# Nanobody designs against a thioredoxin from Aquitalea magnusonii

A loop tryptophan is the most distinctive residue of this site on Thioredoxin 1 from Aquitalea magnusonii, where it keeps company with several arginines and lysines. The binder was a 118-residue nanobody, numbered sequentially along the chain and not by an antibody scheme. All structures and effects on binding described here were computed, and none was measured at the bench.

Target sequence: MAFNSTFTPQDQEATAEQLASERGWLLLEFGAPWCAHCQAAQPLLAAAMQAHPQLAHRKIEDGKGRRLGRTFAVKLWPTLILLRDGQEAGRLVRPDNAAAIRQLLDQATANS

Starting nanobody sequence: QVQLVQSGGGLVQAGGSLRLSCAASVRLNDDLIVGWYRQAPGKQRELVADIDSDGDTIYADSGKGRFTISRDNAKNTVYLQMNRLKPEDTAVYYCHAFKPDSENLHAWGQGTQVTVSS

Co-folded model of the target and the binder:
Amino acid sequence: MAFNSTFTPQDQEATAEQLASERGWLLLEFGAPWCAHCQAAQPLLAAAMQAHPQLAHRKIEDGKGRRLGRTFAVKLWPTLILLRDGQEAGRLVRPDNAAAIRQLLDQATANS
Amino acid sequence: QVQLVQSGGGLVQAGGSLRLSCAASVRLNDDLIVGWYRQAPGKQRELVADIDSDGDTIYADSGKGRFTISRDNAKNTVYLQMNRLKPEDTAVYYCHAFKPDSENLHAWGQGTQVTVSS
């Protein structure tokens, strides 16, 4: 199942260098468990990802002491970042509808 | 509201050094992340480095090993020391302060031009 409802444990997070060297499409989701905008976005993201069952998804906690969101210049939560071969293909900040999320993710099927 | 005033920058020959400063008008708090971004003509603004309230730093690959960010909380100032500058470092450099996930606690500095001649 592509959609991931669980934050990656901090000791299992990929480094920025590892992400830069990964091949293929990857969706990063930055946020926090207590974040209201993040909670509201979960059903929207889940719905959008039904059309992308093979898209890898990593849910990454951001905030104090967290380096990866800073590397990607994440400011507000949630932030969705689609990577292709380690390079940013697009992002959405605080998405509020599934159609916008779907439009971002459709890049991953256009060229698979 | 946080206001950031930048200083430093200018024209330097390749291989040279510059130090950028970013002074806050109010006390930097424990949750603020302060960093430097740059924007070359025709390109998107990109992260160069940032530093959190505990002194933990992040460096983009473009300046890793050549740039050092530091924070002096007593002076409410963040510095970017740029060594071994290359023409590709030419850009407008912006200081930025923010609290993660806060719409209200963020500010940009006014920008300073760094030009590295070959």

In the starting model, the binder's CDR2 faced a target helix carrying Arg67, Arg70 and Thr71, and formed salt bridges through Asp50, Asp52 and Asp56. CDR3 lay across target loops, meeting Gly63, Lys75, Trp77 and Arg94. A script chose the changes, all in the binder, and each design was built on the running best and compared with it.

## 1. Ile51Val/Pro100His

Predicted binding was improved, and both changes were carried forward. In CDR3, His100 lay against target Gly63 and Trp77 as the proline had, now offering a polar aromatic ring. CDR2 position 51 only grazed target Arg70 with either side chain. Elsewhere, binder Ser53 gained a hydrogen bond to target Lys64, while binder Ile33 drew back from Arg70. With so little difference at the changed positions, the contacts did not single out a cause.

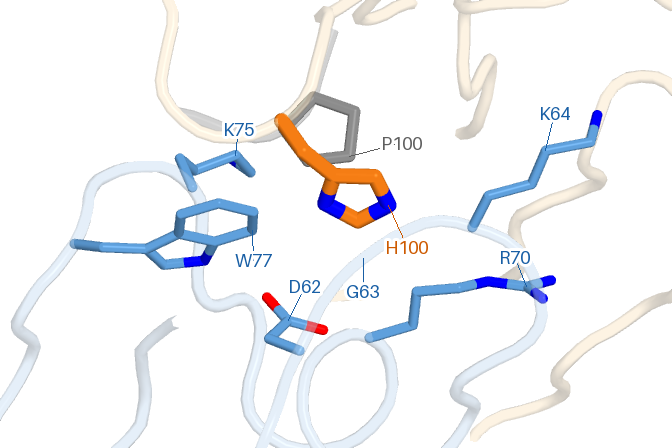
Pro100His near target Gly63, Arg70 and Trp77, with the old side chain in gray, the new one in orange and target residues in blue. In every panel, a dashed line is a polar contact in that particular model; a bond that most other predictions lack is treated as absent in the text.

## 2. Ile58Val

This design outperformed the running best in silico and replaced it. Ile58 in CDR2 had rested against target Arg67 and Arg70; valine kept both and also met Thr71, as did the binder's framework Leu47. Binder Ser53 and Thr57 lost their hydrogen bonds to the target, and His96 packed less against target Lys75. As the only change, valine earned the credit, perhaps because its shorter branched side chain let the binder settle against the helix.

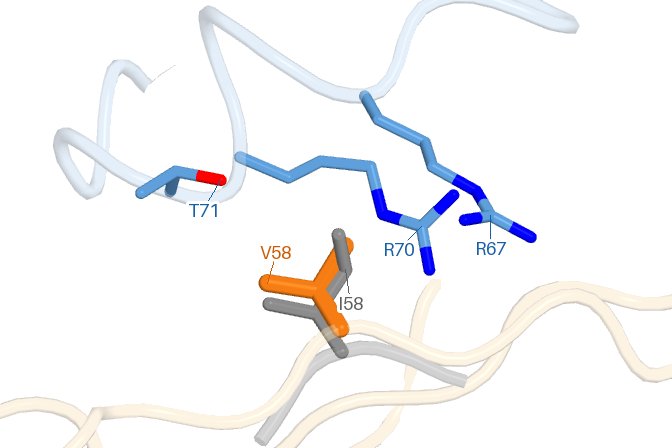
Ile58Val beside target Arg67, Arg70 and Thr71.

## 3. Asp52His/Phe98Trp

The pair was predicted to be harmful and was not kept. Asp52 in CDR2 had formed a salt bridge with target Arg70, whereas histidine leaned on target Lys64, and the bridge from binder Asp54 to that lysine disappeared. In CDR3, Trp98 retained the phenylalanine's contact with target Lys75 and extended to Arg70. The lost charge pairs plausibly outweighed the added aromatic surface.

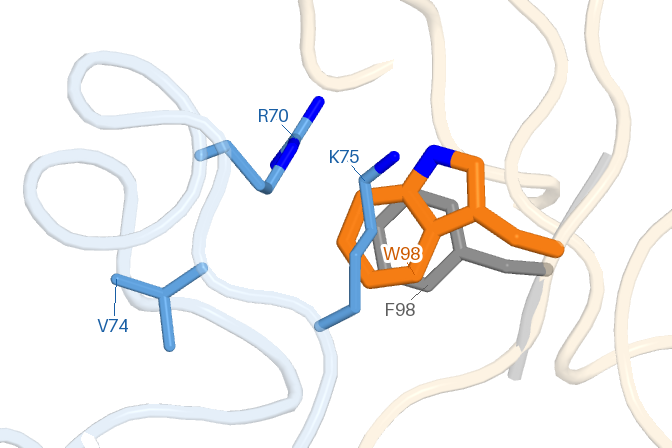
Phe98Trp with target Arg70, Val74 and Lys75.

## 4. Val51Ile/His100Tyr

The result was a much poorer predicted binder, so the running best stood. The restored Ile51 remained marginal to target Arg70. His100 had by now been touching target Gly63, Arg70 and Trp77; tyrosine kept these, added Asp62 and hydrogen-bonded to the Gly63 backbone. Binder His96 meanwhile traded its hydrogen bond to target Lys75 for simple packing. That loss may have mattered, but the otherwise richer contacts did not explain so large a drop.

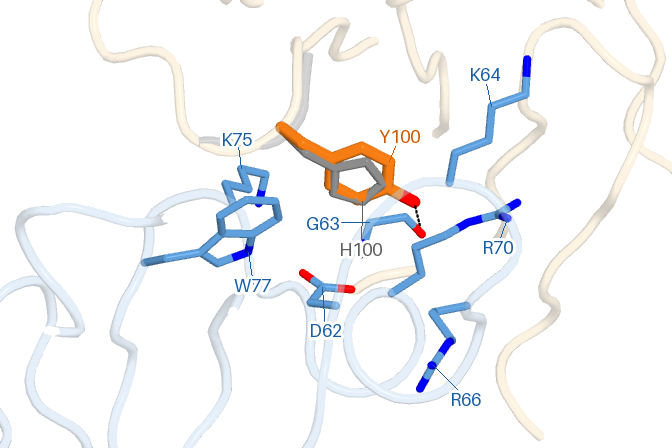
His100Tyr among target Asp62, Gly63, Arg70 and Trp77.

## 5. Asp52Ile/Asp56Ser

Predicted binding was sharply reduced, and the design was discarded. Both CDR2 aspartates had been salt-bridged to target Arg70, and Asp56 had also paired with Arg67. The variant could not be placed reliably on the target, leaving no new contacts to read. Neither isoleucine nor serine can balance an arginine's charge, which was the likely problem.

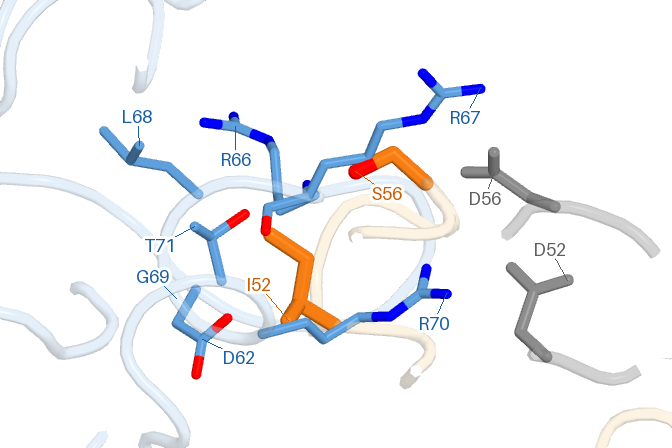
Asp52Ile/Asp56Ser laid onto the earlier design's pose, near target Arg67, Arg70 and Thr71.

## 6. Ile33Trp/Val51Thr

These changes were predicted to be severely damaging and were dropped. Ile33 in CDR1 and Val51 in CDR2 had only brushed target Arg70, yet the variant had no trustworthy binding geometry. Such slight contacts could not account for this. Tryptophan may have crowded the neighbouring aspartates, or polar threonine may have unsettled the base of CDR2.

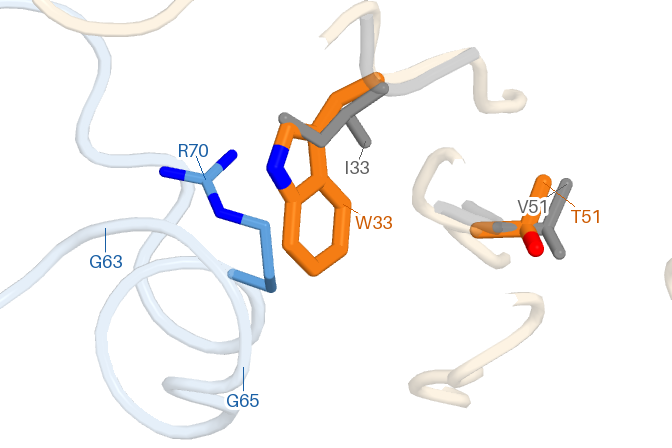
Ile33Trp/Val51Thr with target Gly63, Gly65 and Arg70.

## 7. Asp50Ser/Asp101Leu

The design underperformed badly in silico and was set aside. Asp50 in CDR2 had bridged to target Arg70. Asp101 in CDR3 had bridged to target Arg94, lain against Trp77 and hydrogen-bonded to its backbone, while making a main-chain hydrogen bond with Lys75. No dependable pose emerged for the variant. Leucine can supply neither the charge nor the side-chain hydrogen bond, and serine is uncharged, so both loops probably lost an anchor.

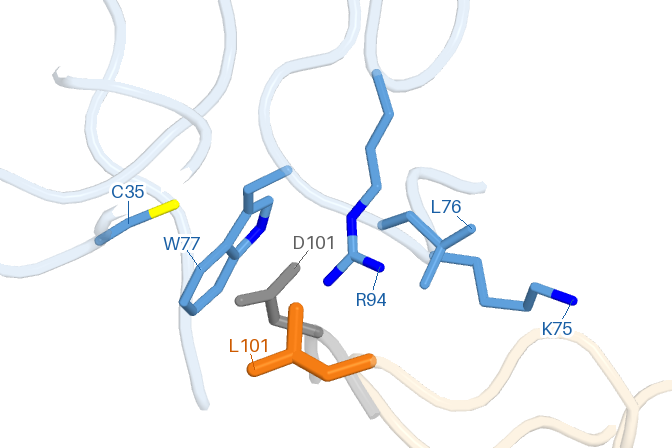
Asp101Leu near target Lys75, Trp77 and Arg94.

## 8. His96Asn/Glu103Pro

This was a better predicted binder and became the running best. Both positions lie in CDR3. Asn96 preserved the histidine's hydrogen bond to target Lys75 with a smaller side chain. Pro103 stayed against target Leu76 but gave up the glutamate's contact and salt bridge with Arg94. Binder Thr57 regained its backbone hydrogen bond to target Arg67, and binder His106 came to rest on Lys75. That salt bridge was evidently dispensable here, and proline may have steadied the loop, though neither change was tried alone.

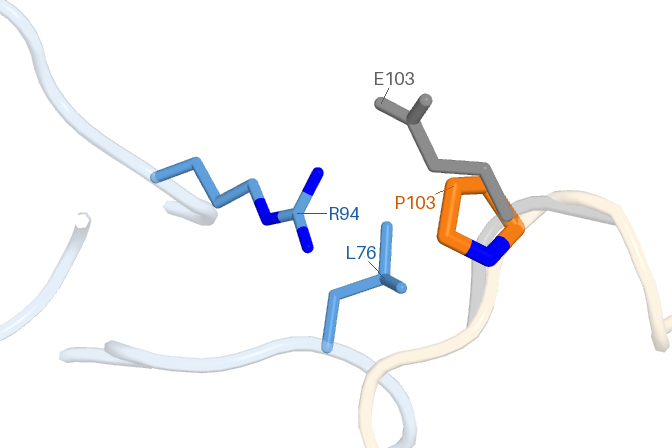
Glu103Pro beside target Leu76 and Arg94.

## 9. Asp50Trp/Asp101Leu

Predicted binding was greatly reduced, and neither change was retained. The binder again lost the carboxylates that had engaged target Arg70, Arg94 and the Trp77 backbone, and again its placement was uncertain. Tryptophan can stack on an arginine, but alongside Leu101 it rescued the complex no more than serine had in design 7.

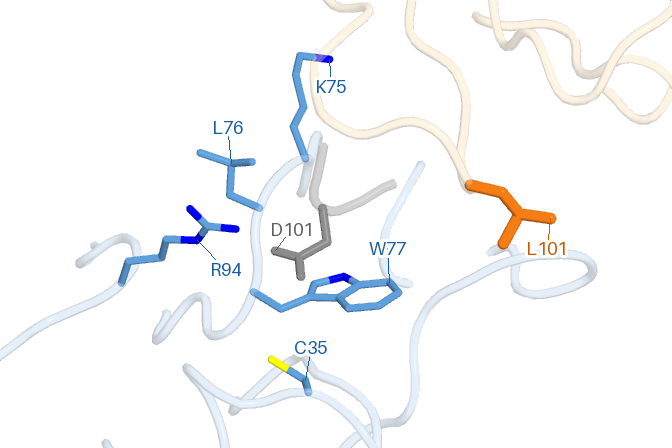
Asp101Leu laid onto the earlier design's pose, near target Lys75, Trp77 and Arg94.

## 10. Pro103Trp/His106Phe

The two CDR3 changes were predicted to be very harmful and went no further. Trp103 kept the proline's contact with target Leu76 and reached Arg94, while Phe106 lay against target Lys75 as histidine had. No contact was lost, so the interface offered no clear explanation. Losing the proline's backbone restraint, or placing a nonpolar ring beside the lysine's charge, were both possibilities.

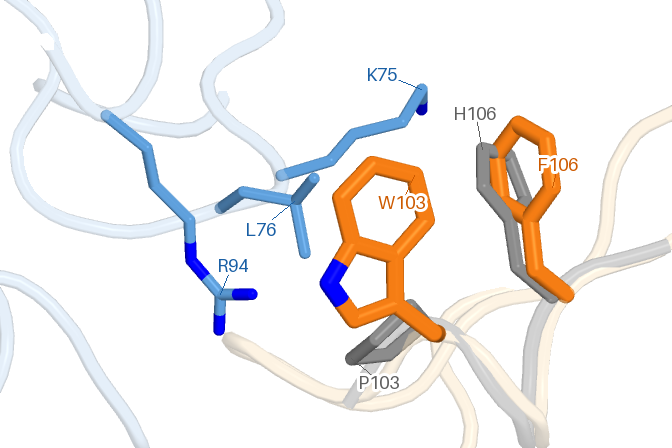
Pro103Trp/His106Phe with target Lys75, Leu76 and Arg94.

## 11. Val58Asp/Asp101Trp

This design fell far short of the running best in silico and was rejected. Val58 had given target Arg67 and Arg70 a nonpolar surface to lie on, and Asp101 had tied CDR3 to target Trp77 and Arg94. The model found no convincing arrangement for the variant. An extra acid near the arginines did not compensate for replacing Asp101, and it may itself have clashed in charge with the binder's other CDR2 aspartates.

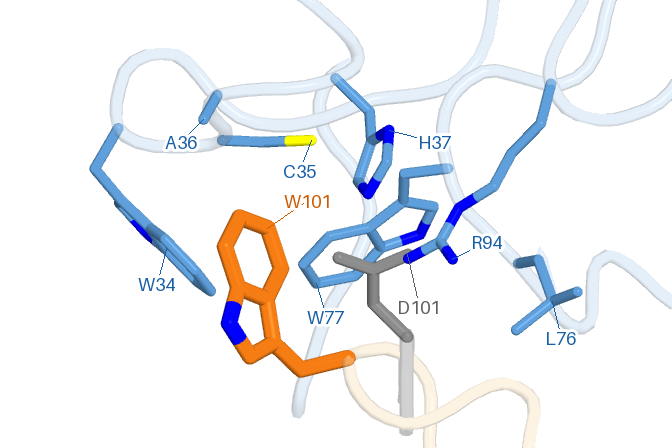
Asp101Trp near target Trp34, Cys35, Trp77 and Arg94.

## 12. Val58Leu/Asn96His

The pair was predicted to be strongly damaging, leaving the running best in place. Leu58 touched target Arg67 and Arg70 just as valine had. His96 lay against target Lys75 without the asparagine's hydrogen bond, although histidine had made that bond in an earlier design. A less reliable hydrogen bond could have contributed, as could extra bulk at position 58, where valine had already outperformed isoleucine.

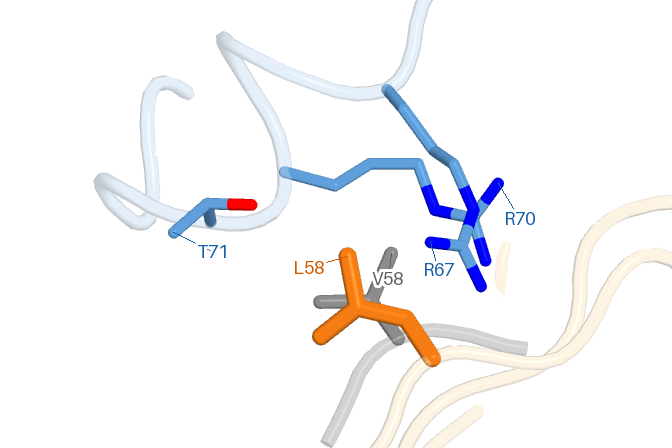
Val58Leu beside target Arg67, Arg70 and Thr71.

## 13. Phe98Trp/His106Asn

Both changes were carried forward, as together they were predicted to be advantageous. Trp98 spanned target Lys75 and Arg70, where phenylalanine had met only the lysine. Asn106 replaced the histidine's packing with a hydrogen bond to Lys75. The binder's framework Tyr37 let go of target Ala73 and Lys75, and binder Thr57 lost its bond to Arg67.

A broad indole suits long basic side chains, and an amide oxygen suits a lysine's tip, so either could have helped. The result also suggested that Asp52His had been the liability in design 3, although the backgrounds differed.

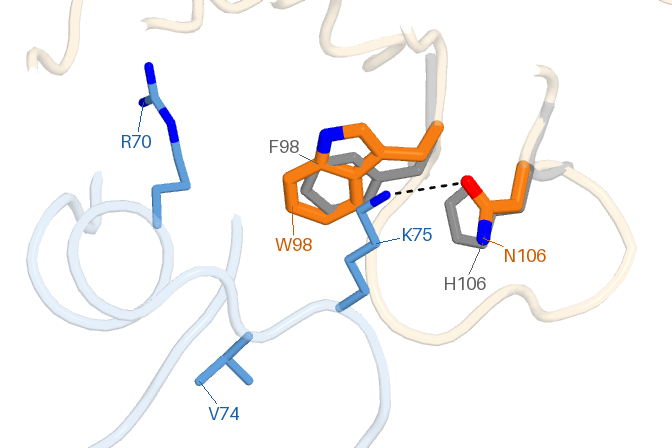
Phe98Trp/His106Asn with target Arg70, Val74 and Lys75.

## 14. Lys99Val/His100Pro

The design underperformed in silico and was not adopted. CDR3 position 99 had little contact with target Lys75 as either lysine or valine. Returning to Pro100 preserved contact with target Gly63 and Trp77 but lost the histidine's reach to Arg70, which binder Ile33 now touched. This agreed with design 1 in favoring histidine over proline, though each comparison included a second change.

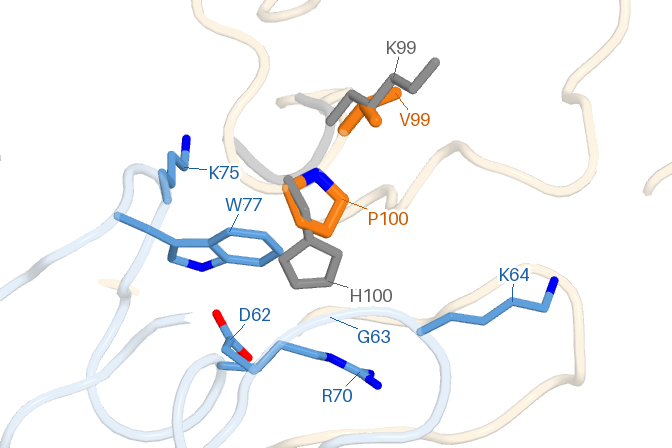
Lys99Val/His100Pro near target Gly63, Arg70, Lys75 and Trp77.

## 15. Asp50Asn/Asp101Tyr

A far poorer predicted binder resulted, and the running best was kept. Asn50 still hydrogen-bonded to target Arg70 but could not form a salt bridge. Tyr101 abandoned the aspartate's partners, target Lys75, Trp77 and Arg94, for Trp34, Cys35 and His37. Binder Trp98 lost Arg70 and Asn106 lost its bond to Lys75, while Thr57 recovered its bond to Arg67. The new aromatic contacts appeared to be a poor exchange for the polar network.

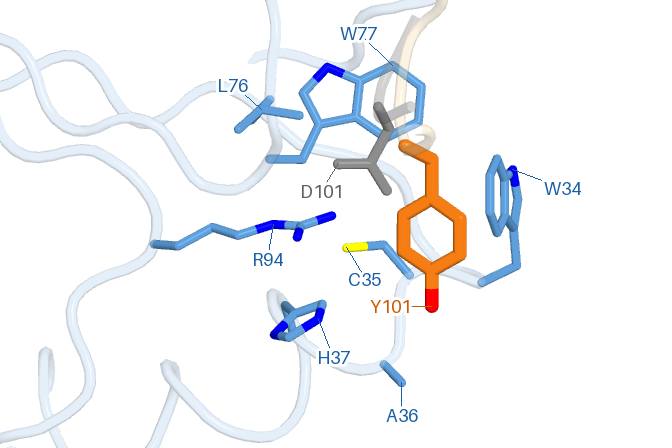
Asp101Tyr with target Trp34, Cys35, His37, Trp77 and Arg94.

## 16. Trp98Tyr/Lys99Asp

These neighbouring CDR3 changes were predicted to be highly harmful and were discarded. Trp98 had covered target Arg70 and Lys75, with Lys99 at the fringe of the interface. The variant's position on the target was too uncertain to interpret. The ring was smaller, but phenylalanine had served earlier, so the charge reversal at 99 was also suspect, perhaps through an effect on loop shape.

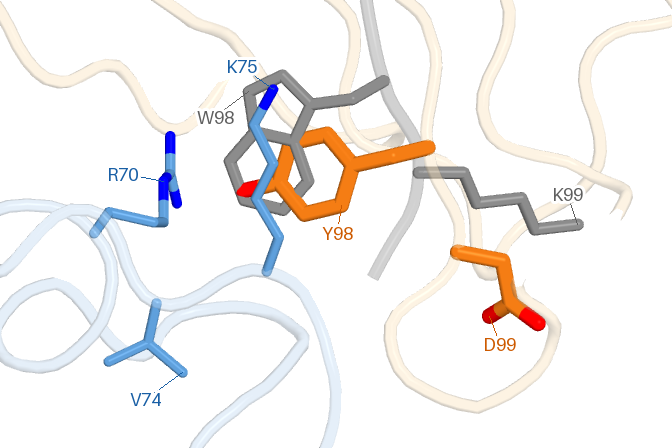
Trp98Tyr/Lys99Asp near target Arg70, Val74 and Lys75.

## 17. Asp50Tyr/Asp56Ser

Predicted binding was reduced by a wide margin, and the changes were dropped. Tyr50 lay against target Arg70 without the salt bridge, and Ser56 kept none of the aspartate's hold on Arg67 and Arg70. Binder Asp52 also lost its bridge to Arg70, and Val58 slipped off Arg70 and Thr71. New framework contacts, from Tyr37 to target Arg70 and Ala73 and from Gln44 to target Glu88, suggested that the nanobody had shifted as the grip of CDR2 loosened.

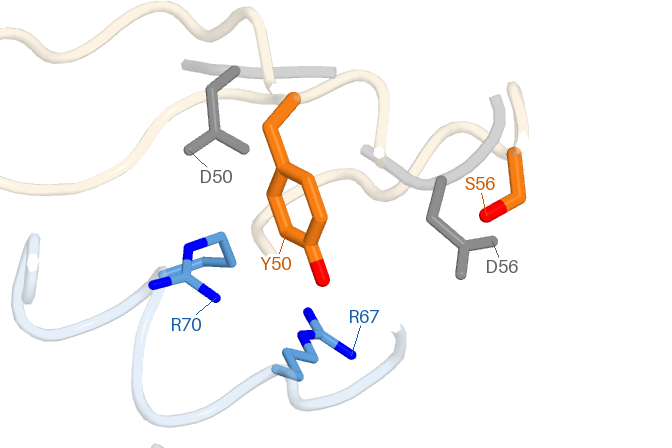
Asp50Tyr/Asp56Ser beside target Arg67 and Arg70.

## 18. Trp98Glu/Pro103Phe

The design underperformed heavily in silico and was not kept. Glu98 formed a salt bridge with target Lys75 but lacked the tryptophan's reach to Arg70, and binder Asn106 lost its bond to the lysine. Phe103 added target Arg94 to the proline's contact with Leu76. Binder Ile33, Tyr37 and His100 gained contacts with target Arg70, Lys75 and Gly63, respectively. These gains apparently could not offset losing the indole, the proline or both.

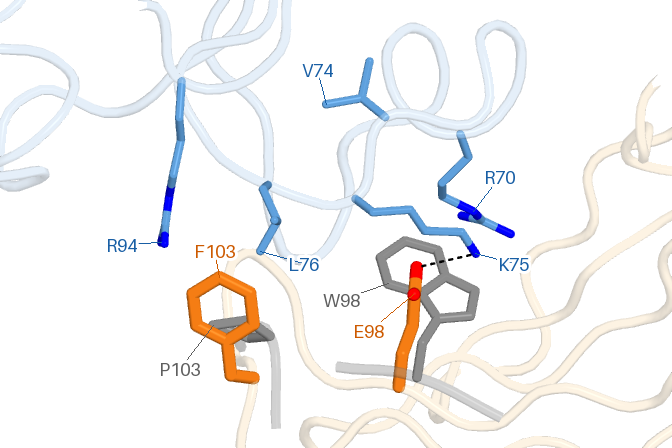
Trp98Glu/Pro103Phe with target Arg70, Lys75, Leu76 and Arg94.

## The final design and what the predictions favor

Design 13 was the overall best, carrying Ile51Val/Ile58Val/His96Asn/Phe98Trp/Pro100His/Glu103Pro/His106Asn. It was a far better predicted binder than the starting nanobody, and its interface was modelled with confidence.

Final nanobody sequence: QVQLVQSGGGLVQAGGSLRLSCAASVRLNDDLIVGWYRQAPGKQRELVADVDSDGDTVYADSGKGRFTISRDNAKNTVYLQMNRLKPEDTAVYYCNAWKHDSPNLNAWGQGTQVTVSS

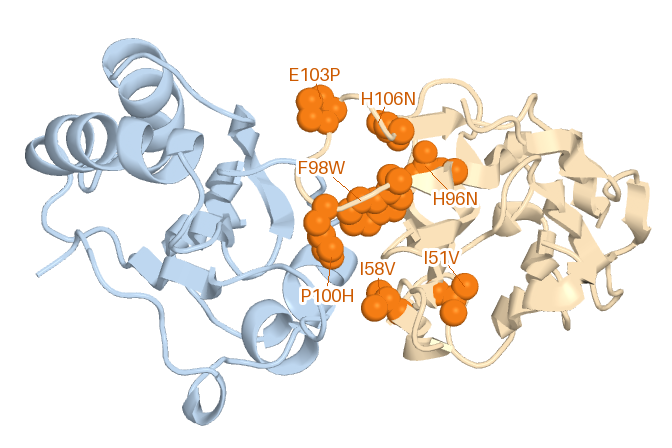
The whole final complex, with the target in pale blue, the binder in pale orange and the side chains that differ from the start as orange spheres.

The predictions favor an acidic CDR2 against the target's basic face: Asp50 and Asp52 for Arg70, Asp56 for Arg67, and Asp54 for Lys64. In CDR3 they favor Asp101, which joins target Arg94 to the Lys75–Trp77 loop. Every design replacing binder Asp50, Asp52, Asp56 or Asp101 had reduced predicted binding, though always with two changes at once.

Around these anchors, the models favor a compact valine at binder position 58 against the helix, the only change tested alone. In combination, they favor small amides at 96 and 106 to hydrogen-bond with target Lys75, tryptophan at 98 to span Arg70 and Lys75, histidine at 100 against Gly63 and Trp77, and proline at 103 against Leu76.

They argue against neutralizing the anchoring aspartates and against large aromatics at binder positions 50, 101 and 103. Nor do they reward extra contacts as such, since several designs touched more of the target and were much poorer predicted binders.